The target is a ferroxidase from Euplotes crassus, or possibly one domain of it. Its site is a face of beta strands with adjoining loops, and the binder is a nanobody.

Target sequence: MLANKRLLLKTLSARSAFFFCSIPSDKDLPMSKYHEISDHFLESLCEQFEAIDQSEIDDVILSQGVLRIDLADEKSTYIINKQSPNKQIWLSSPMSGPYRFDLDLESNKWVGKGEDCILDLLSKELSEWTGEEVQFVYENDLL

Starting nanobody: EVQLVESGGGLVQAGGSLRLSCVASGIDISDDMLAWYRQPPGNERDWVATIGLGVNNYADSVKGRFTVSRDNAKNTLYLQMNSLEPEDTATYYCWDQPYRIWGQGTLVTVSS

Here is the predicted structure of the unmutated complex.
């Protein structure tokens, strides 16, 4: 059951990624496309956090464009949320503070100031937290 | 017209306490993600604390000593600073994440 989910996404995403390559810059991004891409991103990220060992992650909740991840230390919480007026994704890290990310339409990655990617930041911080390698991936990278 | 104004800084002995305030005007900060930063002399701004969406986060250097809070009726963000150390000497800034605005800062000097 779980294996079919990953293989199915791999075979389907090749077709969809070509259509998204024609989307204009983030300043020209239609609001409906922002919602589609950001909602899908948060859903994928939610599943990836849920796959982390339950001894490391206390709870993962996605509701109305807000993804909340409670770490198992009872006091560290990630918040990752949509910010529609700016067409951004925002992060509050319990380890390094707040960030804002814009969608780079050529790569379909959420990038911050200095071109840091949100998933690279989360992978680094969660790897430090767990003591093991944790790698978050964009769903479209399965193409 | 949109402003954040920090206050409550000053000179304090090590081990002392201060409470910083940040009053917003021209915007409603009631549900915003808000943060405190500080800039030690000759250094870059460092993150101190964040409040929003039911979560308070703190930098390791201030955990257990500082408490962030807000009063939505006064449109005000607070930072309670206890057990101050000379390393806490900095200009403290509040920051409103939605509008990307900074206050002018309030200077905290902690003497040994």
């Amino acid at each position: 059951m779980l294996a079919n989910k990953r293989l199915l996404l791999k075979t389907l995403s090749a077709r969809s990624a070509f259509f998204f390559c024609s989307i204009p810059s983030d300043k020209d991004l239609p609001m409906s496309k922002y919602h589609e891409i950001s909602d899908h991103f948060l859903e994928s990220l939610c599943e990836q956090f849920e796959a982390i060992d339950q001894s490391e992650i206390d709870d993962v909740i996605l509701s109305q464009g807000v993804l909340r991840i409670d770490l198992a230390d009872e006091k560290s919480t990630y918040i990752i949320n949509k910010q529609s007026p700016n067409k951004q994704i925002w992060l509050s890290s319990p380890m390094s503070g707040p960030y804002r990310f814009d969608l780079d339409l050529e790569s379909n990655k959420w990038v911050g100031k200095g071109e840091d990617c949100i998933l690279d930041l989360l992978s680094k911080e969660l790897s430090e937290w767990t003591g093991e390698e944790v790698q978050f991936v964009y769903e479209n990278d399965l193409l | 017209e949109v402003q954040l104004v920090e206050s409550g800084g000053g000179l304090v002995q090590a081990g002392g306490s201060l409470r910083l305030s940040c009053v917003a005007s021209g915007i409603d900060i009631s549900d915003d993600m808000l943060a405190w930063y500080r800039q030690p002399p000759g250094n870059e701004r460092d993150w101190v604390a964040t409040i929003g969406l039911g979560v308070n986060n703190y930098a390791d250097s201030v955990k257990g000593r500082f408490t962030v809070s807000r009063d939505n009726a006064k449109n005000t963000l607070y930072l309670q600073m206890n057990s101050l150390e000379p390393e806490d000497t900095a200009t403290y800034y509040c920051w409103d994440q939605p509008y990307r605005i900074w206050g002018q800062g309030t200077l905290v000097t902690v003497s040994s």

Numbering runs sequentially along each chain, not by an antibody scheme. All structures and outcomes here are computed, and none has been tested experimentally. Replacements are always in the binder, and each mutant is compared with the parent sequence, the best design so far.

Binder N57, in CDR2, hydrogen bonds to target S92 and the T77 backbone and rests against P94. Would swapping the parent sequence for the N57Y mutant improve predicted binding?

Prediction: No, a large setback. The mutant has no reliable pose. Tyrosine is probably too long to reproduce the amide's close hydrogen bonds.

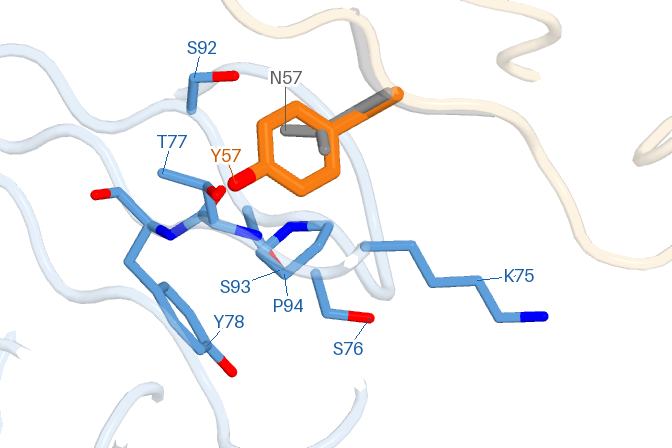
N57Y laid onto the earlier pose near target T77, S92 and P94, with the old side chain gray, the new one orange and target residues blue. These views use one predicted model apiece and draw its polar contacts as dashes; the description keeps to bonds found in a majority of the models.

In CDR2, binder L53 lies against target I79, while binder Y58 grazes target P94. Is L53Y/Y58W expected to be a favourable change?

Prediction: No, unfavourable. The model cannot place this mutant with confidence. Either larger side chain might crowd the interface.

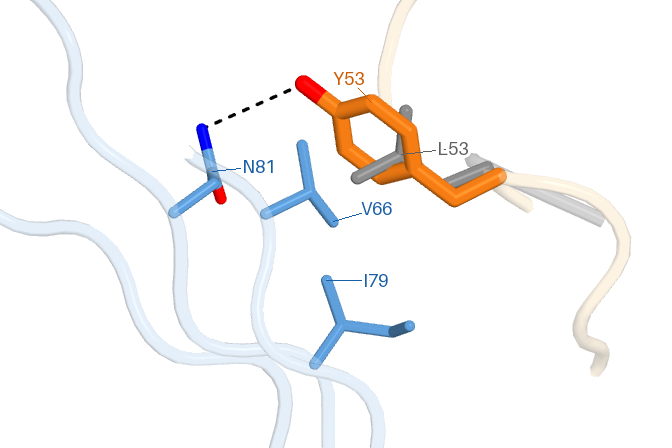
L53Y with target V66, I79 and N81.

Binder V55, also in CDR2, touches target T77 and I79. Is V55I a predicted gain, a loss or neutral?

Prediction: A large loss. No dependable pose emerges, suggesting that there is little room here for even one more carbon.

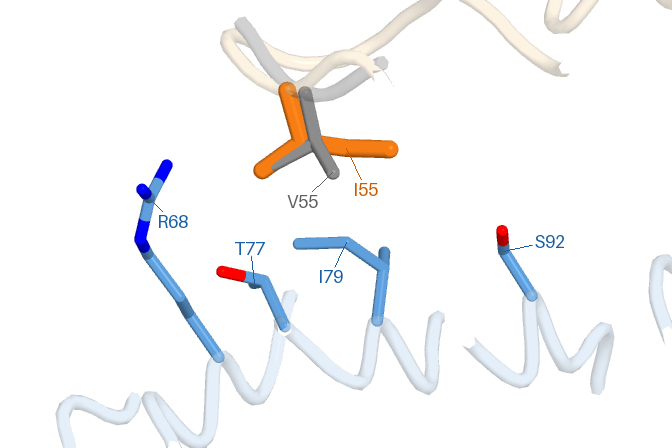
V55I with target R68, T77 and I79.

Binder R100, in CDR3, lies against the target's own R100, bringing two positive charges together. What is the computed consequence of R100D?

Prediction: Greatly enhanced binding. The aspartate keeps the contact and forms salt bridges with target R100 and K113. Turning repulsion into attraction likely explains the gain. R100D enters the parent sequence.

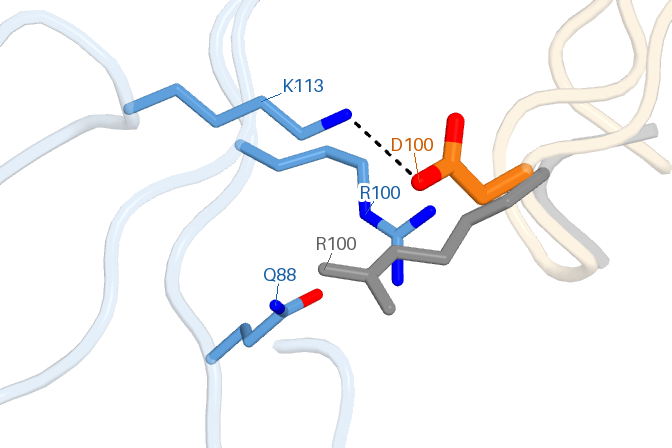
R100D with target R100 and K113.

Binder N57 bonds to target T77 and S92. Binder Q97, in CDR3, touches target W90 and R100 and hydrogen bonds to target R100 and the Y99 backbone. Is predicted binding lost with N57M/Q97V?

Prediction: Yes, it declines sharply. The methionine meets target I79 and S92, and the valine meets target P98 and R100, keeping its backbone bond to R100. Neither side chain can hydrogen bond, a plausible cost that cannot be assigned to either alone.

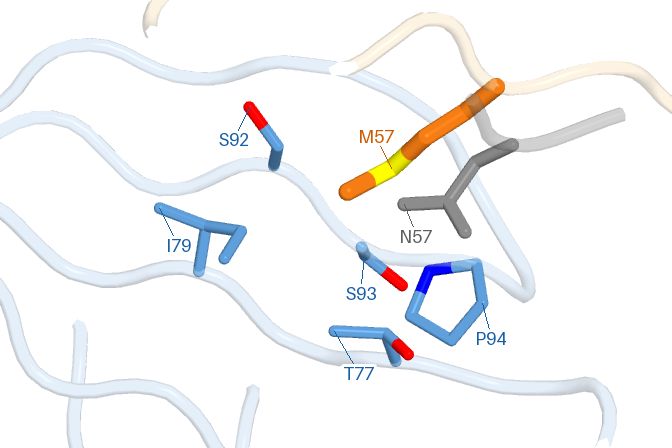
N57M with target T77, I79, S92 and P94.

Binder G52, in CDR2, makes no steady contact, and binder P98, in CDR3, rests on target W90. Would G52Y/P98D improve on the parent sequence in the model?

Prediction: Yes, a large improvement. The tyrosine covers target I79 and N81 and hydrogen bonds to N81, while the aspartate stays on W90. Binder M33 gains contact with target W90 and P98, although binder D100 loses its bridge to target K113. Filling the space beside glycine may help, but neither replacement is tested alone. Both are carried forward.

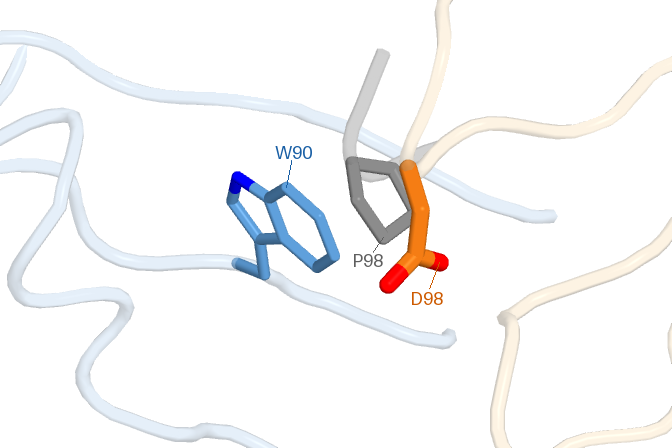
P98D with target W90.

Binder N57 still bonds to target T77 and S92, and binder D100 touches target R100. Does the model favour N57H/D100Y?

Prediction: Neutral, neither favourable nor harmful. Histidine keeps both hydrogen bonds and adds one to the target S93 backbone. Tyrosine still touches target R100, while binder W95 leaves target P98. A compact polar ring seems able to stand in for asparagine, though opposing effects could cancel. The parent sequence stays.

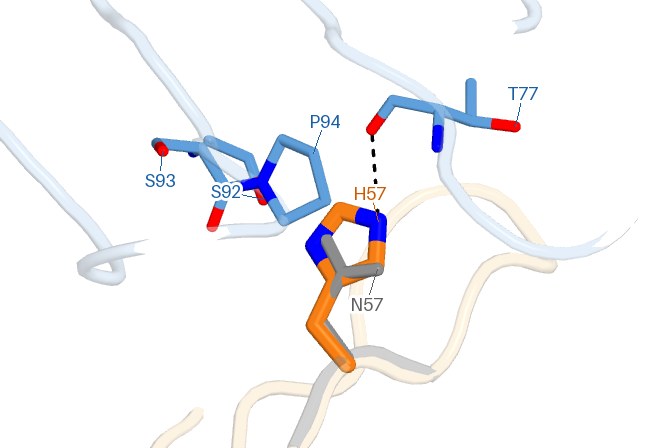
N57H with target T77, S92, S93 and P94, the old binder laid onto the new pose.

Binder L53 contacts target I79, and binder N57 supplies hydrogen bonds to target T77 and S92. Would L53F/N57V be modelled as a gain, a loss or neutral?

Prediction: A large loss, with no trustworthy pose. Valine cannot make those bonds, and phenylalanine adds bulk at 53, so either could be responsible.

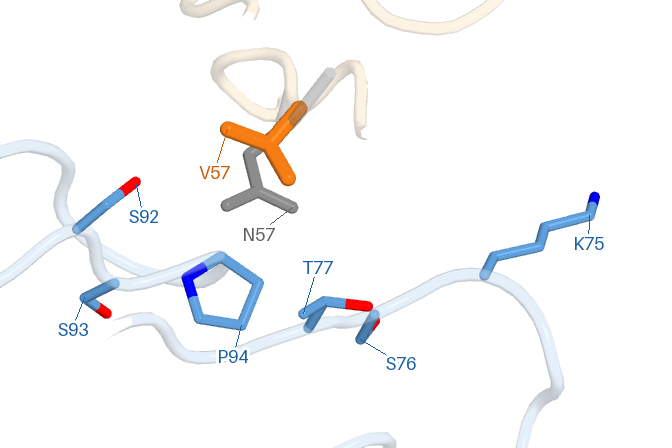
N57V with target T77, S92 and P94.

Binder Q97 touches target W90 and R100 and bonds to the target Y99 backbone. What does Q97E do to predicted binding?

Prediction: Reduced binding. Glutamate keeps the W90 contact and the backbone bond to target R100, and gains a salt bridge there, but the Y99 bond disappears. Another negative charge beside binder D98 and D100 may cost more than the bridge returns.

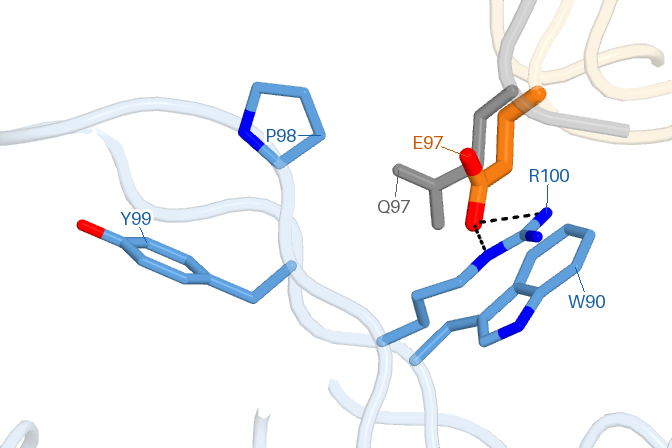
Q97E with target W90, Y99 and R100.

Binder Y52 covers target I79 and bonds to N81, while binder V55 touches target T77 and I79. Does Y52W/V55S lose binding in the model?

Prediction: Yes, a steep decline. Tryptophan reaches further, to target W90 and S92, but lacks the N81 bond. Serine only brushes target R68, T77 and I79, and binder M33 leaves target W90. The wider contact apparently fails to offset these losses.

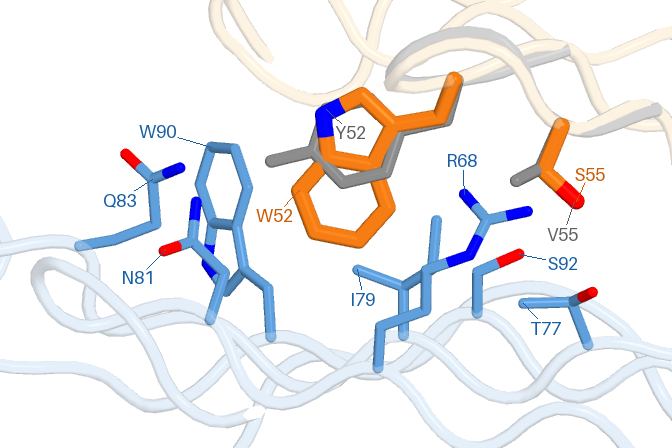
Y52W/V55S with target T77, I79, N81, W90 and S92.

Binder V55 sits on target T77 and I79, and binder D100 touches target R100, now without a salt bridge. Would adopting V55A/D100E improve predicted binding?

Prediction: Yes, an improvement. Alanine touches only T77, and glutamate forms a salt bridge with target R100. Binder L53 leaves target I79, and binder Y37 and W95 leave target P98. Glutamate's longer reach may outweigh these losses, though its effect is not isolated. Both replacements join the parent sequence.

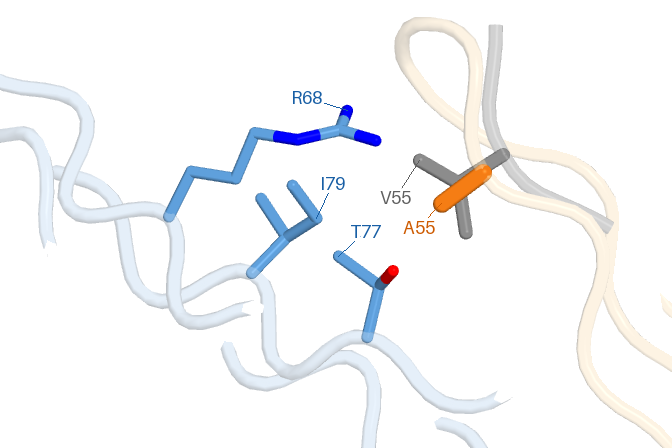
V55A with target R68, T77 and I79.

Binder Q97 rests on target W90 and bonds to target Y99 and R100. Is Q97N likely to be favourable?

Prediction: Neutral, so glutamine stays. Asparagine gives up target W90 and Y99 for contact with P98 and R100, keeping its backbone bond to R100. Binder M33 gains target L91, and binder A55 gains target I79. The Y99 bond therefore looks dispensable when the side chain remains an uncharged amide.

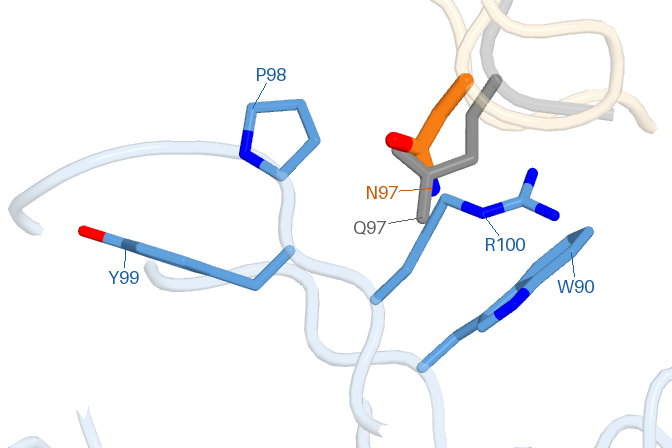
Q97N with target W90, P98, Y99 and R100.

Binder T50, in CDR2, only skims target S92, G97 and P98, while binder Q97 meets target W90, Y99 and R100. Is T50F/Q97Y a computed gain, a loss or neutral?

Prediction: A large loss. The pose becomes uncertain, perhaps because one or both rings cannot fit against the strands.

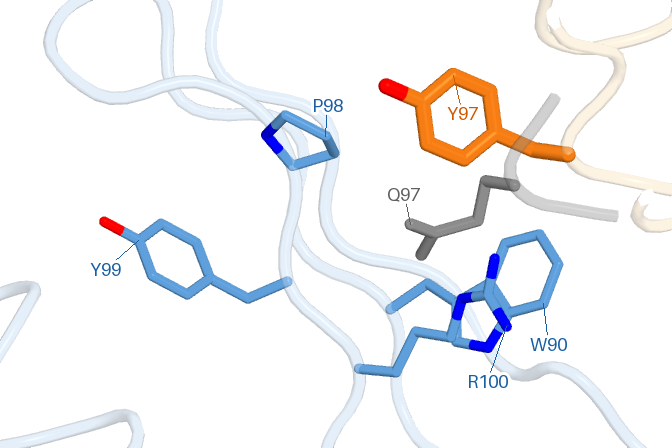
Q97Y with target W90, P98, Y99 and R100.

Binder Y58 grazes target P94, and binder Q97 retains its W90 contact and its bonds to target Y99 and R100. What is the expected effect of Y58H/Q97D?

Prediction: Reduced binding. Histidine still only grazes P94. Aspartate keeps the backbone bond and adds a salt bridge to target R100, but loses W90 and Y99. New contacts of binder Y37, A55 and K63 with target P98, I79 and S76, respectively, do not compensate. The result echoes Q97E, although Y58H may contribute.

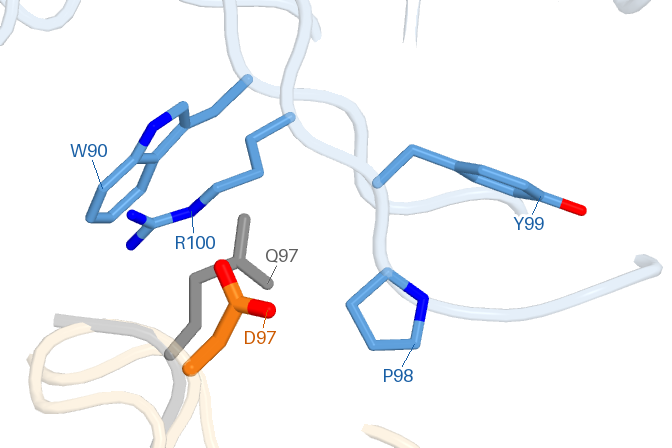
Q97D with target W90, Y99 and R100.

Binder A55 touches target T77, and binder D98 lies on target W90. Is modelled binding lost with A55V/D98L?

Prediction: No, it is preserved, and the parent sequence stays. Valine regains target I79, and leucine keeps the W90 contact. Unless the effects cancel, 55 accepts either small nonpolar residue and 98 needs no charge.

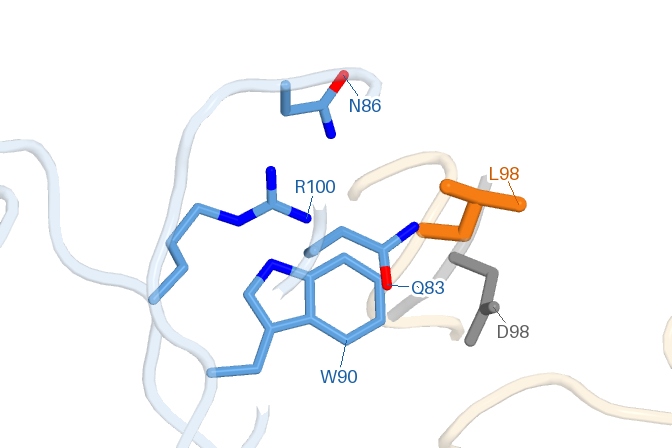
D98L with target Q83, W90 and R100.

The best design overall carries G52Y/V55A/P98D/R100E. It has a confidently modelled interface and is predicted to bind far better than the starting nanobody.

Final nanobody: EVQLVESGGGLVQAGGSLRLSCVASGIDISDDMLAWYRQPPGNERDWVATIYLGANNYADSVKGRFTVSRDNAKNTLYLQMNSLEPEDTATYYCWDQDYEIWGQGTLVTVSS

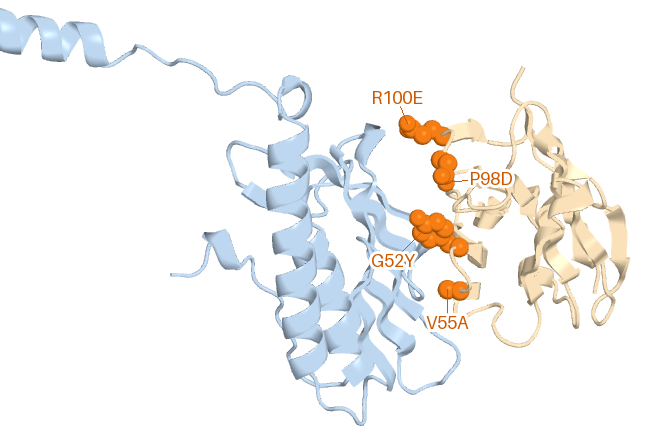
The whole final complex, with the target pale blue, the binder pale orange and side chains that differ from the start as orange spheres.

Against this target, the predictions favour an acidic residue at binder position 100, facing target R100, and an uncharged amide at 97. In CDR2 they favour tyrosine at 52, over target I79 and N81, alanine or valine at 55, beside target T77, and a compact hydrogen bonder at 57, asparagine or perhaps histidine. Binder 98 rests on target W90 and appears to tolerate varied chemistry. Binder M33, A35 and W47, never replaced, provide nonpolar contact around target P98.

The predictions most directly disfavour arginine at binder 100, isoleucine at 55, tyrosine at 57 and glutamate at 97. Aromatics at 50 or 53, tryptophan at 52, serine at 55, nonpolar residues at 57, valine, tyrosine or aspartate at 97, and replacements at 58 also warrant caution, though each fares poorly only as part of a pair.